# Exploring a nanobody's interface with a DUF3253 protein

The target is a DUF3253 domain-containing protein from unclassified Salinisphaera.

Target sequence: MSRLEDADPIIAAIRRLTGSRGPDRTCCPSEVARRVAADDWRSAMSAVRAAAVTLACRGEIDICRGGLTLDPEAPLRGPIRLRRRGC

Starting nanobody, numbered sequentially rather than by an antibody scheme: QVQLVESGGGSVQAGGSLRLSCAASGQISPSMVFGWFRQAPGKEREGVAALMRTIGFTYYADSVKGRFTVSLDNAKNTVYLQMNSLKPEDTALYYCAATKIVRGGASRPESYDYWGQGTQVTVSA

The two are predicted to dock like this:
Amino acid sequence: MSRLEDADPIIAAIRRLTGSRGPDRTCCPSEVARRVAADDWRSAMSAVRAAAVTLACRGEIDICRGGLTLDPEAPLRGPIRLRRRGC
Amino acid sequence: QVQLVESGGGSVQAGGSLRLSCAASGQISPSMVFGWFRQAPGKEREGVAALMRTIGFTYYADSVKGRFTVSLDNAKNTVYLQMNSLKPEDTALYYCAATKIVRGGASRPESYDYWGQGTQVTVSA
Repeated sequence: MSRLEDADPIIAAIRRLTGSRGPDRTCCPSEVARRVAADDWRSAMSAVRAAAVTLACRGEIDICRGGLTLDPEAPLRGPIRLRRRGC
Repeated sequence: QVQLVESGGGSVQAGGSLRLSCAASGQISPSMVFGWFRQAPGKEREGVAALMRTIGFTYYADSVKGRFTVSLDNAKNTVYLQMNSLKPEDTALYYCAATKIVRGGASRPESYDYWGQGTQVTVSA
């Protein structure tokens, strides 16, 4: 898994953006998608959401909506935000 | 609609260096992922290095870490692979690859849409 994660630019992008924002600020998945796919960012959204779930299940980030942390193993409906997990 | 042309291959003795170039032309995206792959006879094509400029992403296979460096000259749309401390095991046909969106690992050939024809690197003991 760590080698696969090292080779995954979408995971790398999520880590960098949430890391730069810190645990008190969020980003939306479309910000990640725009960095990895530019004009084709909508086509990257499902991959970004899947990568976010992977990272959240591992405790690296939180997936949030309206100030609430969502369960990454439950179906994620509607808009979400990503945030570095605070220690 | 992206064309890739590799150059810089050749023969060197073990311990030597080579620099490969990959000139990219056509509809280049700022978010392009560029990859270097290699294939030795009788083996599967393997990812060697990858780069995405927009997020500062690089990847290196364990077998080449510390010896190979991937870089991009954005003004020339040219990707380089600097190969130092070459070993006979590095002998292979080296390919440049590119894609606008990587939906898997950057080390996987299936993640790339565009490929060059390859340049041969031969390293003598």

Every structure and binding effect described here is computed, not measured.

## 1. Ile101Tyr

Each mutant is built on the template, the best design so far, and compared with it. The binder's Ile101, in CDR3, rests against target Ala37 and Asp40. Is Ile101Tyr predicted to be a better, worse or equivalent binder?

Result: About equivalent, so the template stays. Tyrosine keeps the Ala37 contact and loses Asp40, and its larger ring finds no new partner.

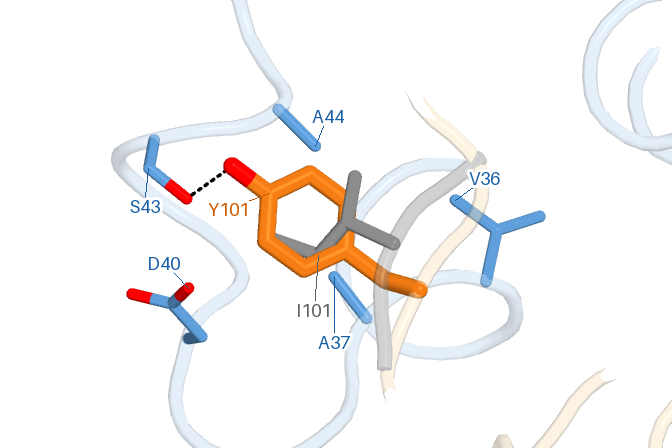
Ile101Tyr near target Ala37 and Asp40, with the old side chain gray, the new one orange and target residues blue. Each close-up shows one of several predicted models, with close polar atoms joined by dashes; the text counts only contacts that most of the models share.

## 2. Gly104His

Gly104, in the binder's CDR3, only grazes target Pro9. Would you expect Gly104His to loosen the binder's hold?

Result: No, the predicted hold is essentially unchanged. Histidine finds no lasting partner, which may explain why. Elsewhere, binder Ala106 loses contact with Pro9, and binder Lys65 comes near target Arg3, another positive charge.

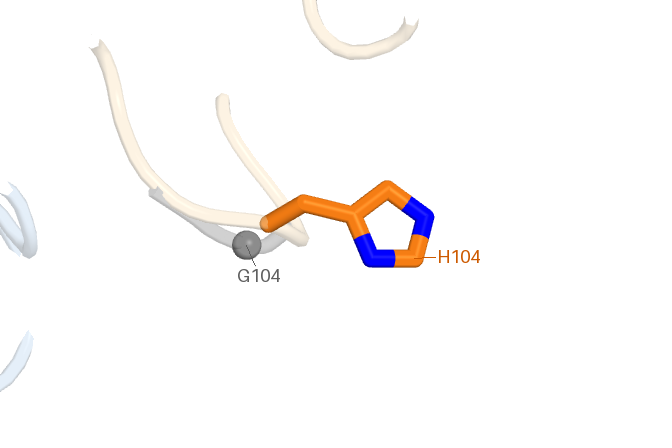
Gly104His, with no target residue close enough to draw.

## 3. Ile55Val

The binder's Ile55, in CDR2, lies against target Pro9, Ala13 and Arg35, and its backbone hydrogen-bonds to target Arg16. Does the Ile55Val mutant bind less or more avidly than the template in the model?

Result: About equally avidly, so isoleucine stays. Valine, one carbon shorter, retains only Ala13 and the backbone bond. Binder Val102 gains target Ile10, perhaps compensating, while binder Ile101 loses Asp40.

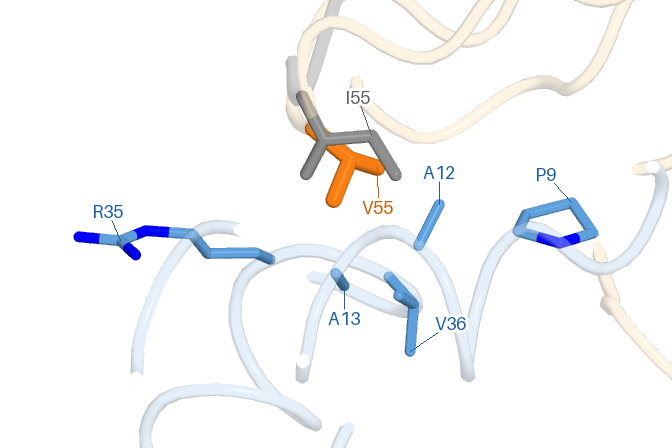
Ile55Val among target Pro9, Ala13 and Arg35.

## 4. Gly104Thr

The binder still has Gly104, just brushing target Pro9. Is Gly104Thr favourable or unfavourable for predicted binding?

Result: Neither; it looks neutral. Threonine touches target Asp8 without evident benefit. With histidine also tolerated, this position seems to contribute little.

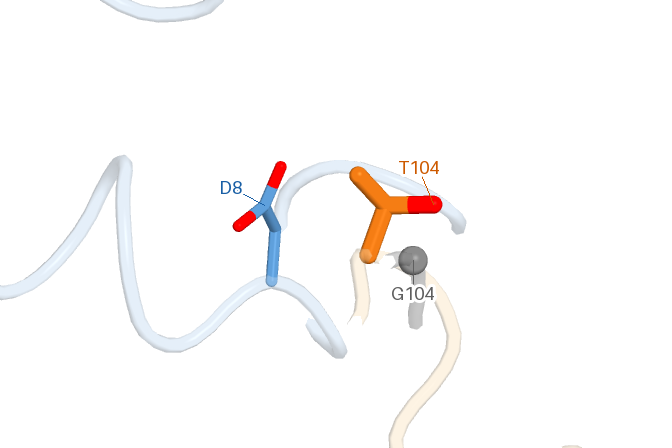
Gly104Thr beside target Asp8.

## 5. Ser107Ile

Ser107, in the binder's CDR3, makes only glancing contact with target Ala7. True or false: Ser107Ile would favour binding in the model.

Result: False; predicted binding is about the same, and the template stands. Binder Tyr59 picks up target Asp6, but isoleucine itself hardly reaches Ala7. A greasier side chain probably offers little unless it is buried.

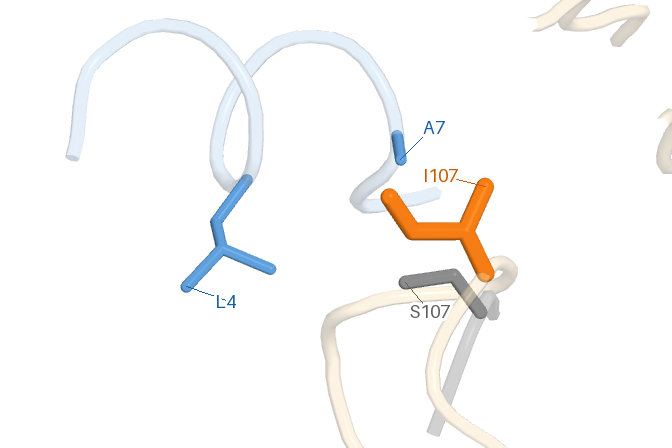
Ser107Ile near target Leu4 and Ala7.

## 6. Met52Tyr

The binder's Met52, in CDR2, leans on target Val36. Is Met52Tyr predicted to harm or help the complex?

Result: It is very harmful, and methionine stays. No reliable binding arrangement emerges, so new contacts cannot be read. A broad, rigid ring may not fit where flexible methionine does.

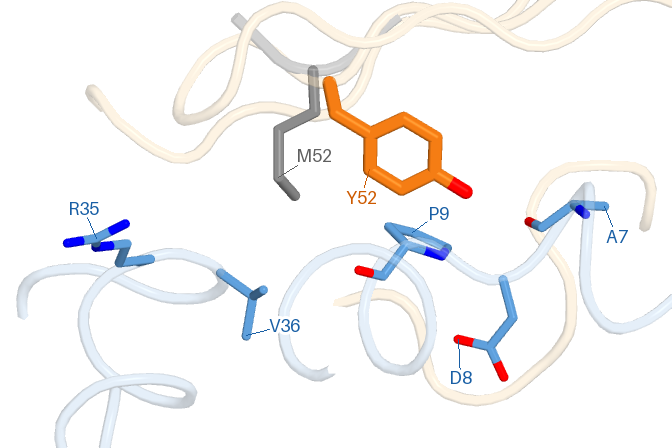
Met52Tyr laid onto the template's pose, near target Pro9, Arg35 and Val36.

## 7. Val102Leu

Val102, in the binder's CDR3, sits against target Pro9. How would you rate Val102Leu: better, worse or equivalent?

Result: A far worse binder by prediction, so valine stays. The model cannot place this mutant with confidence. Leucine is also hydrophobic, but is longer and branches farther from the backbone, suggesting that shape matters here.

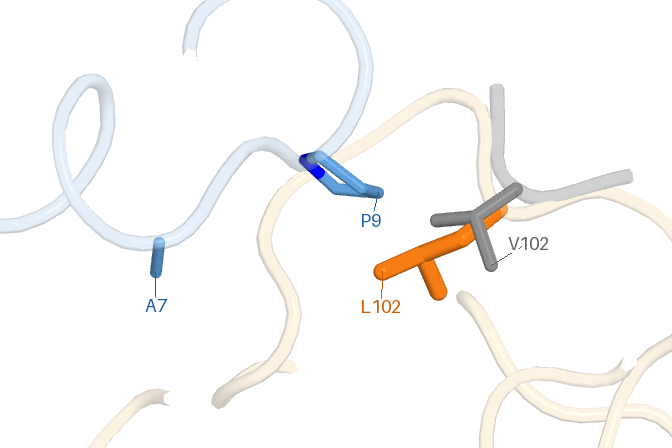
Val102Leu near target Ala7 and Pro9.

## 8. Gly105Phe

The binder's Gly105, in CDR3, scarcely meets target Ala7. Would you expect Gly105Phe to loosen the hold on the target?

Result: No, it tightens the predicted hold, and this mutant becomes the template. Phenylalanine covers target Leu4, Ala7 and Asp8, probably burying surface that glycine leaves open.

Other contacts shift too. Binder Ile55 gains target Val36 as binder Ser31 loses it, binder Val102 gains target Ile10, and binder Ile101 leaves target Asp40.

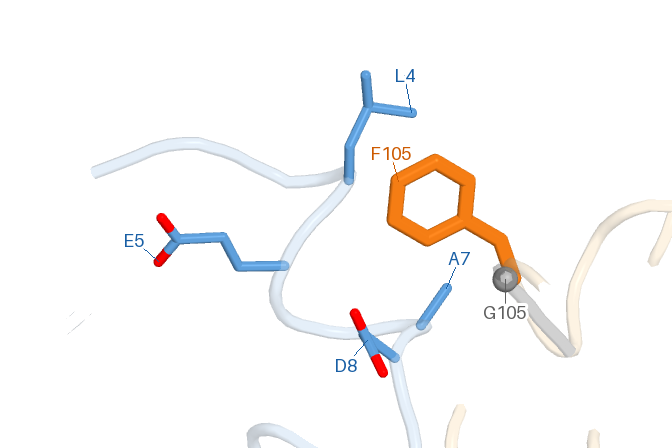
Gly105Phe beside target Leu4, Ala7 and Asp8.

## 9. Val102Ile

The binder's Val102 now touches target Pro9 and Ile10. Is the Val102Ile mutant modelled to bind less or more avidly?

Result: About equally avidly, and valine is retained. Isoleucine touches only Pro9, and binder Ile55 loses target Val36. Branching next to the backbone, which isoleucine shares with valine, may let it fit this template.

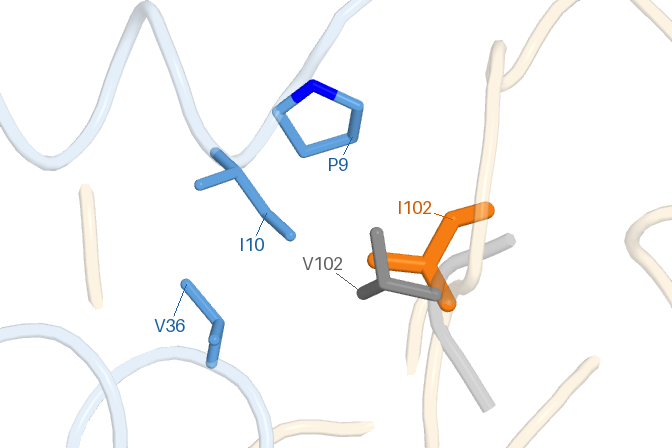
Val102Ile near target Pro9 and Ile10.

## 10. Phe57Leu

Phe57, in the binder's CDR2, spans target Ala7, Asp8, Pro9 and Ala12 in the starting design. Is Phe57Leu favourable or unfavourable for computed binding?

Result: Strongly unfavourable, so phenylalanine stays. The prediction settles on no dependable complex. Flat aromatic rings stack well against proline and small methyl groups, and leucine probably cannot cover the same surface.

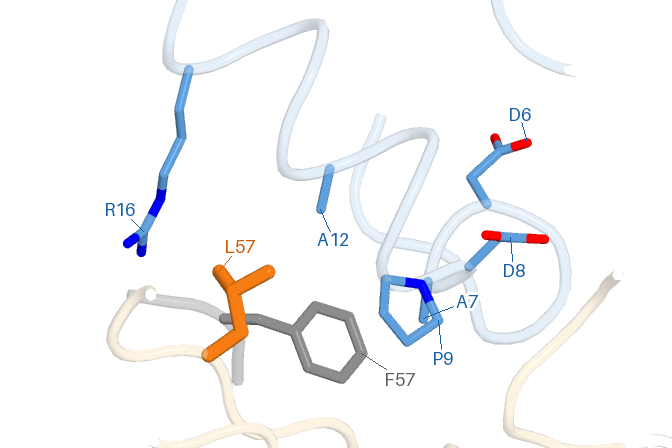
Phe57Leu near target Ala7, Asp8, Pro9 and Ala12.

## 11. Met52Gln

The binder's Met52 still contacts target Val36. True or false: relative to the template, Met52Gln would favour predicted binding.

Result: True, and Gln52 joins Phe105 in the template. Glutamine hydrogen-bonds to the backbone of Val36. Unlike tyrosine, it is slender and flexible, so it plausibly fits methionine's space while adding a polar anchor.

In CDR3, Ile101 now meets target Ala44 and Arg103 bonds to the backbone of target Ser43, while Val102 loses target Ile10. The new contacts may contribute too.

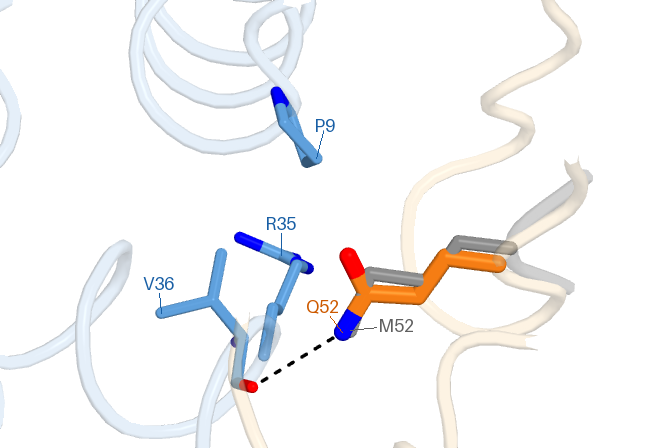
Met52Gln near target Arg35 and Val36.

## 12. Ile101Tyr

In this template, the binder's Ile101 rests on target Ala44. Is Ile101Tyr harmful or helpful to the modelled complex?

Result: Neither; it is roughly neutral, and isoleucine stays. Tyrosine touches target Val36, Ala37 and Ala44 and hydrogen-bonds to Ser43. The contacts do not explain the tie, a reminder that a richer interface need not rank higher.

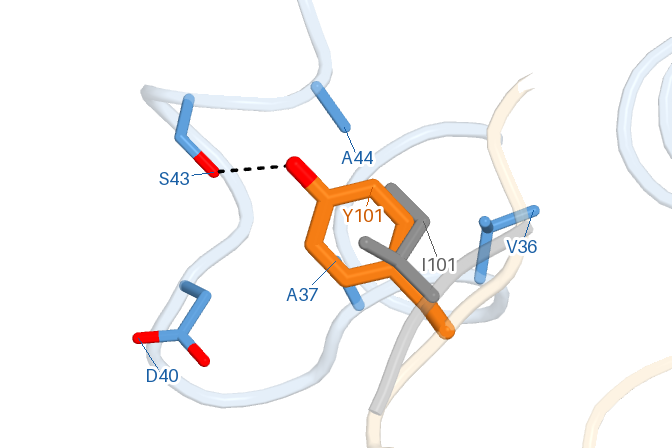
Ile101Tyr among target Val36, Ala37, Ser43 and Ala44.

## 13. Val102Asp

Target Pro9 is now the only partner of the binder's Val102. Is Val102Asp predicted to be a better, worse or equivalent binder?

Result: A much worse binder, so it is dropped. No trustworthy pose is found. Aspartate would put a negative charge against nonpolar proline and near target Asp8, both likely to be costly.

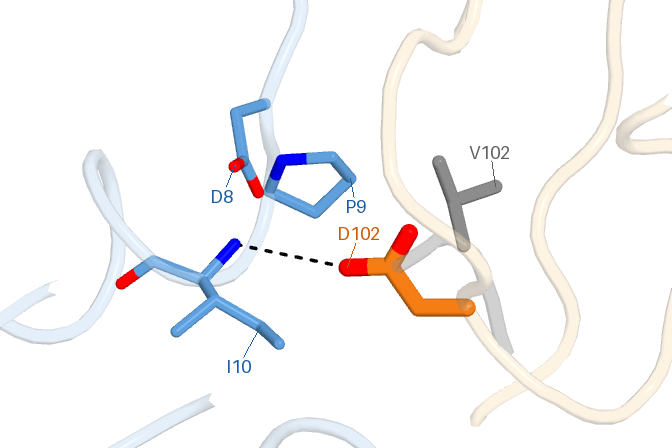
Val102Asp near target Asp8, Pro9 and Ile10.

## 14. Ile55Val

The binder's Ile55 now contacts target Pro9, Ala13, Arg35 and Val36. Would you expect Ile55Val to loosen the hold in this template?

Result: No, the predicted hold tightens, and Val55 is carried forward. Valine trades Pro9 for target Ala12, keeps the other three contacts and restores the backbone hydrogen bond to target Arg16.

The same mutation was neutral before Phe105 and Gln52 arrived. With them present, the shorter side chain may let CDR2 seat more closely.

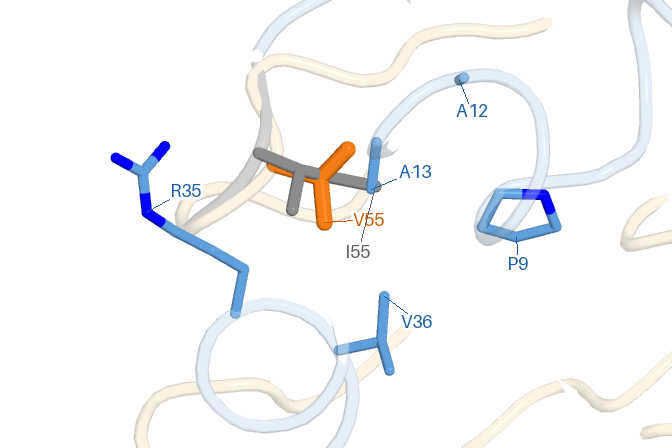
Ile55Val among target Ala12, Ala13, Arg35 and Val36.

## 15. Val102Ile

With Gln52 and Val55 in place, the binder's Val102 still lies against target Pro9. Does the Val102Ile mutant bind less or more avidly in the model?

Result: Far less avidly, so valine stays. Isoleucine keeps Pro9, but binder Ile101 shifts from target Ala44 to Asp40, and binder Arg103 loses its hydrogen bond to target Ser43. The extra carbon, tolerated earlier, may now displace neighbours from contacts that the older template lacked.

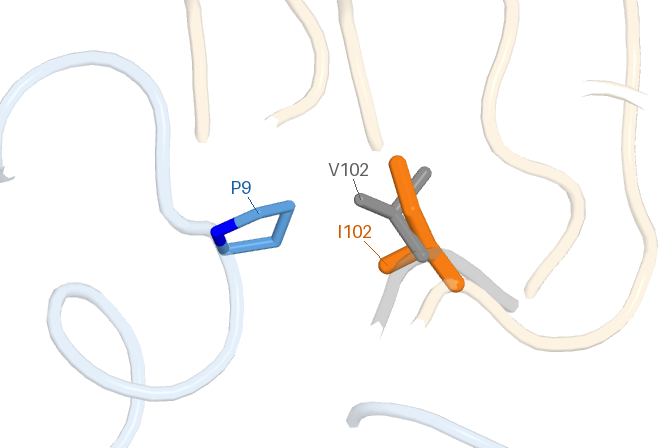
Val102Ile beside target Pro9.

## 16. Phe105Tyr

The binder's Phe105 covers target Leu4, Ala7 and Asp8. Is Phe105Tyr favourable or unfavourable for predicted binding?

Result: Neither; it looks neutral, and phenylalanine stays. Tyrosine keeps all three contacts, and its hydroxyl seems to add nothing. Binder Asp62, in the framework, loses its contact and salt bridge with target Arg3, suggesting that this pairing is dispensable.

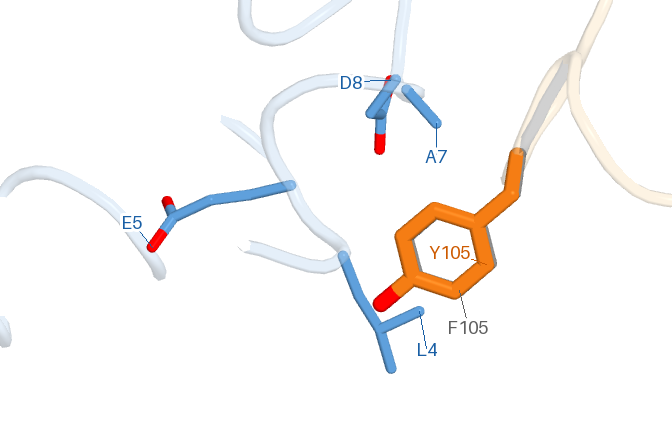
Phe105Tyr beside target Leu4, Ala7 and Asp8.

## 17. Phe105Gln

The binder's Phe105 again starts against target Leu4, Ala7 and Asp8. True or false: Phe105Gln would favour computed binding.

Result: False; predicted binding is about unchanged, and the template stands. Glutamine keeps Leu4 and Ala7 but not Asp8, and binder Asp62 loses its packing against target Arg3. Reaching Leu4 and Ala7 thus seems to matter more than having a ring.

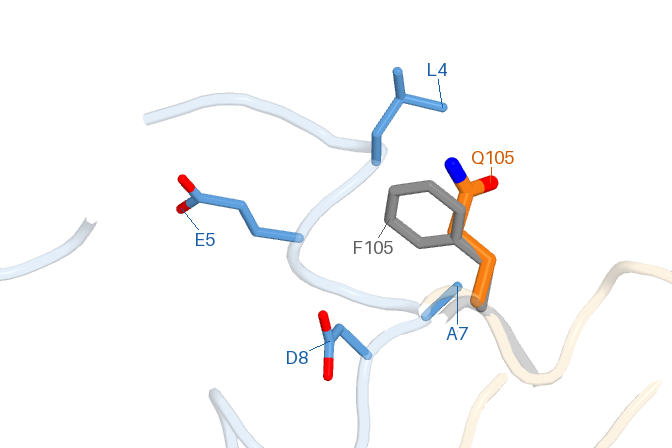
Phe105Gln near target Leu4, Ala7 and Asp8.

## What this target wants from a binder

The best design carries Met52Gln, Ile55Val and Gly105Phe. It ranks far above the start in predicted binding, with a confidently modelled interface.

Final sequence: QVQLVESGGGSVQAGGSLRLSCAASGQISPSMVFGWFRQAPGKEREGVAALQRTVGFTYYADSVKGRFTVSLDNAKNTVYLQMNSLKPEDTALYYCAATKIVRGFASRPESYDYWGQGTQVTVSA

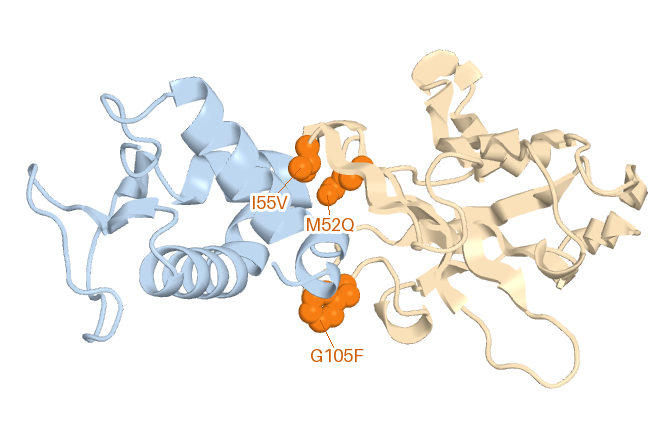
The final complex, with the target pale blue, the binder pale orange and side chains that differ from the start as orange spheres.

The predictions favour close packing around target Ala7 and Pro9. On the binder, that means an aromatic ring at 57, compact valine at 102, and a side chain at 105 long enough to reach target Leu4, whether phenylalanine, tyrosine or glutamine.

They also favour hydrogen bonds to the target's backbone: binder Gln52 to Val36, Thr54 to Arg35, Arg103 to Ser43 and Ala106 to Ala7. Only the first of these binder positions was varied. Once Gln52 and Phe105 are present, valine is preferred at 55, where the binder's backbone, along with that of Gly56, bonds to target Arg16.

The changes to avoid, by these predictions, are tyrosine at binder position 52, leucine at 57, and leucine, aspartate or, in the final setting, isoleucine at 102. The larger side chains tried at 101, 104 and 107 bring no computed gain. Positions 55 and 102 show that a neutral mutation can help or harm once the rest of the interface changes.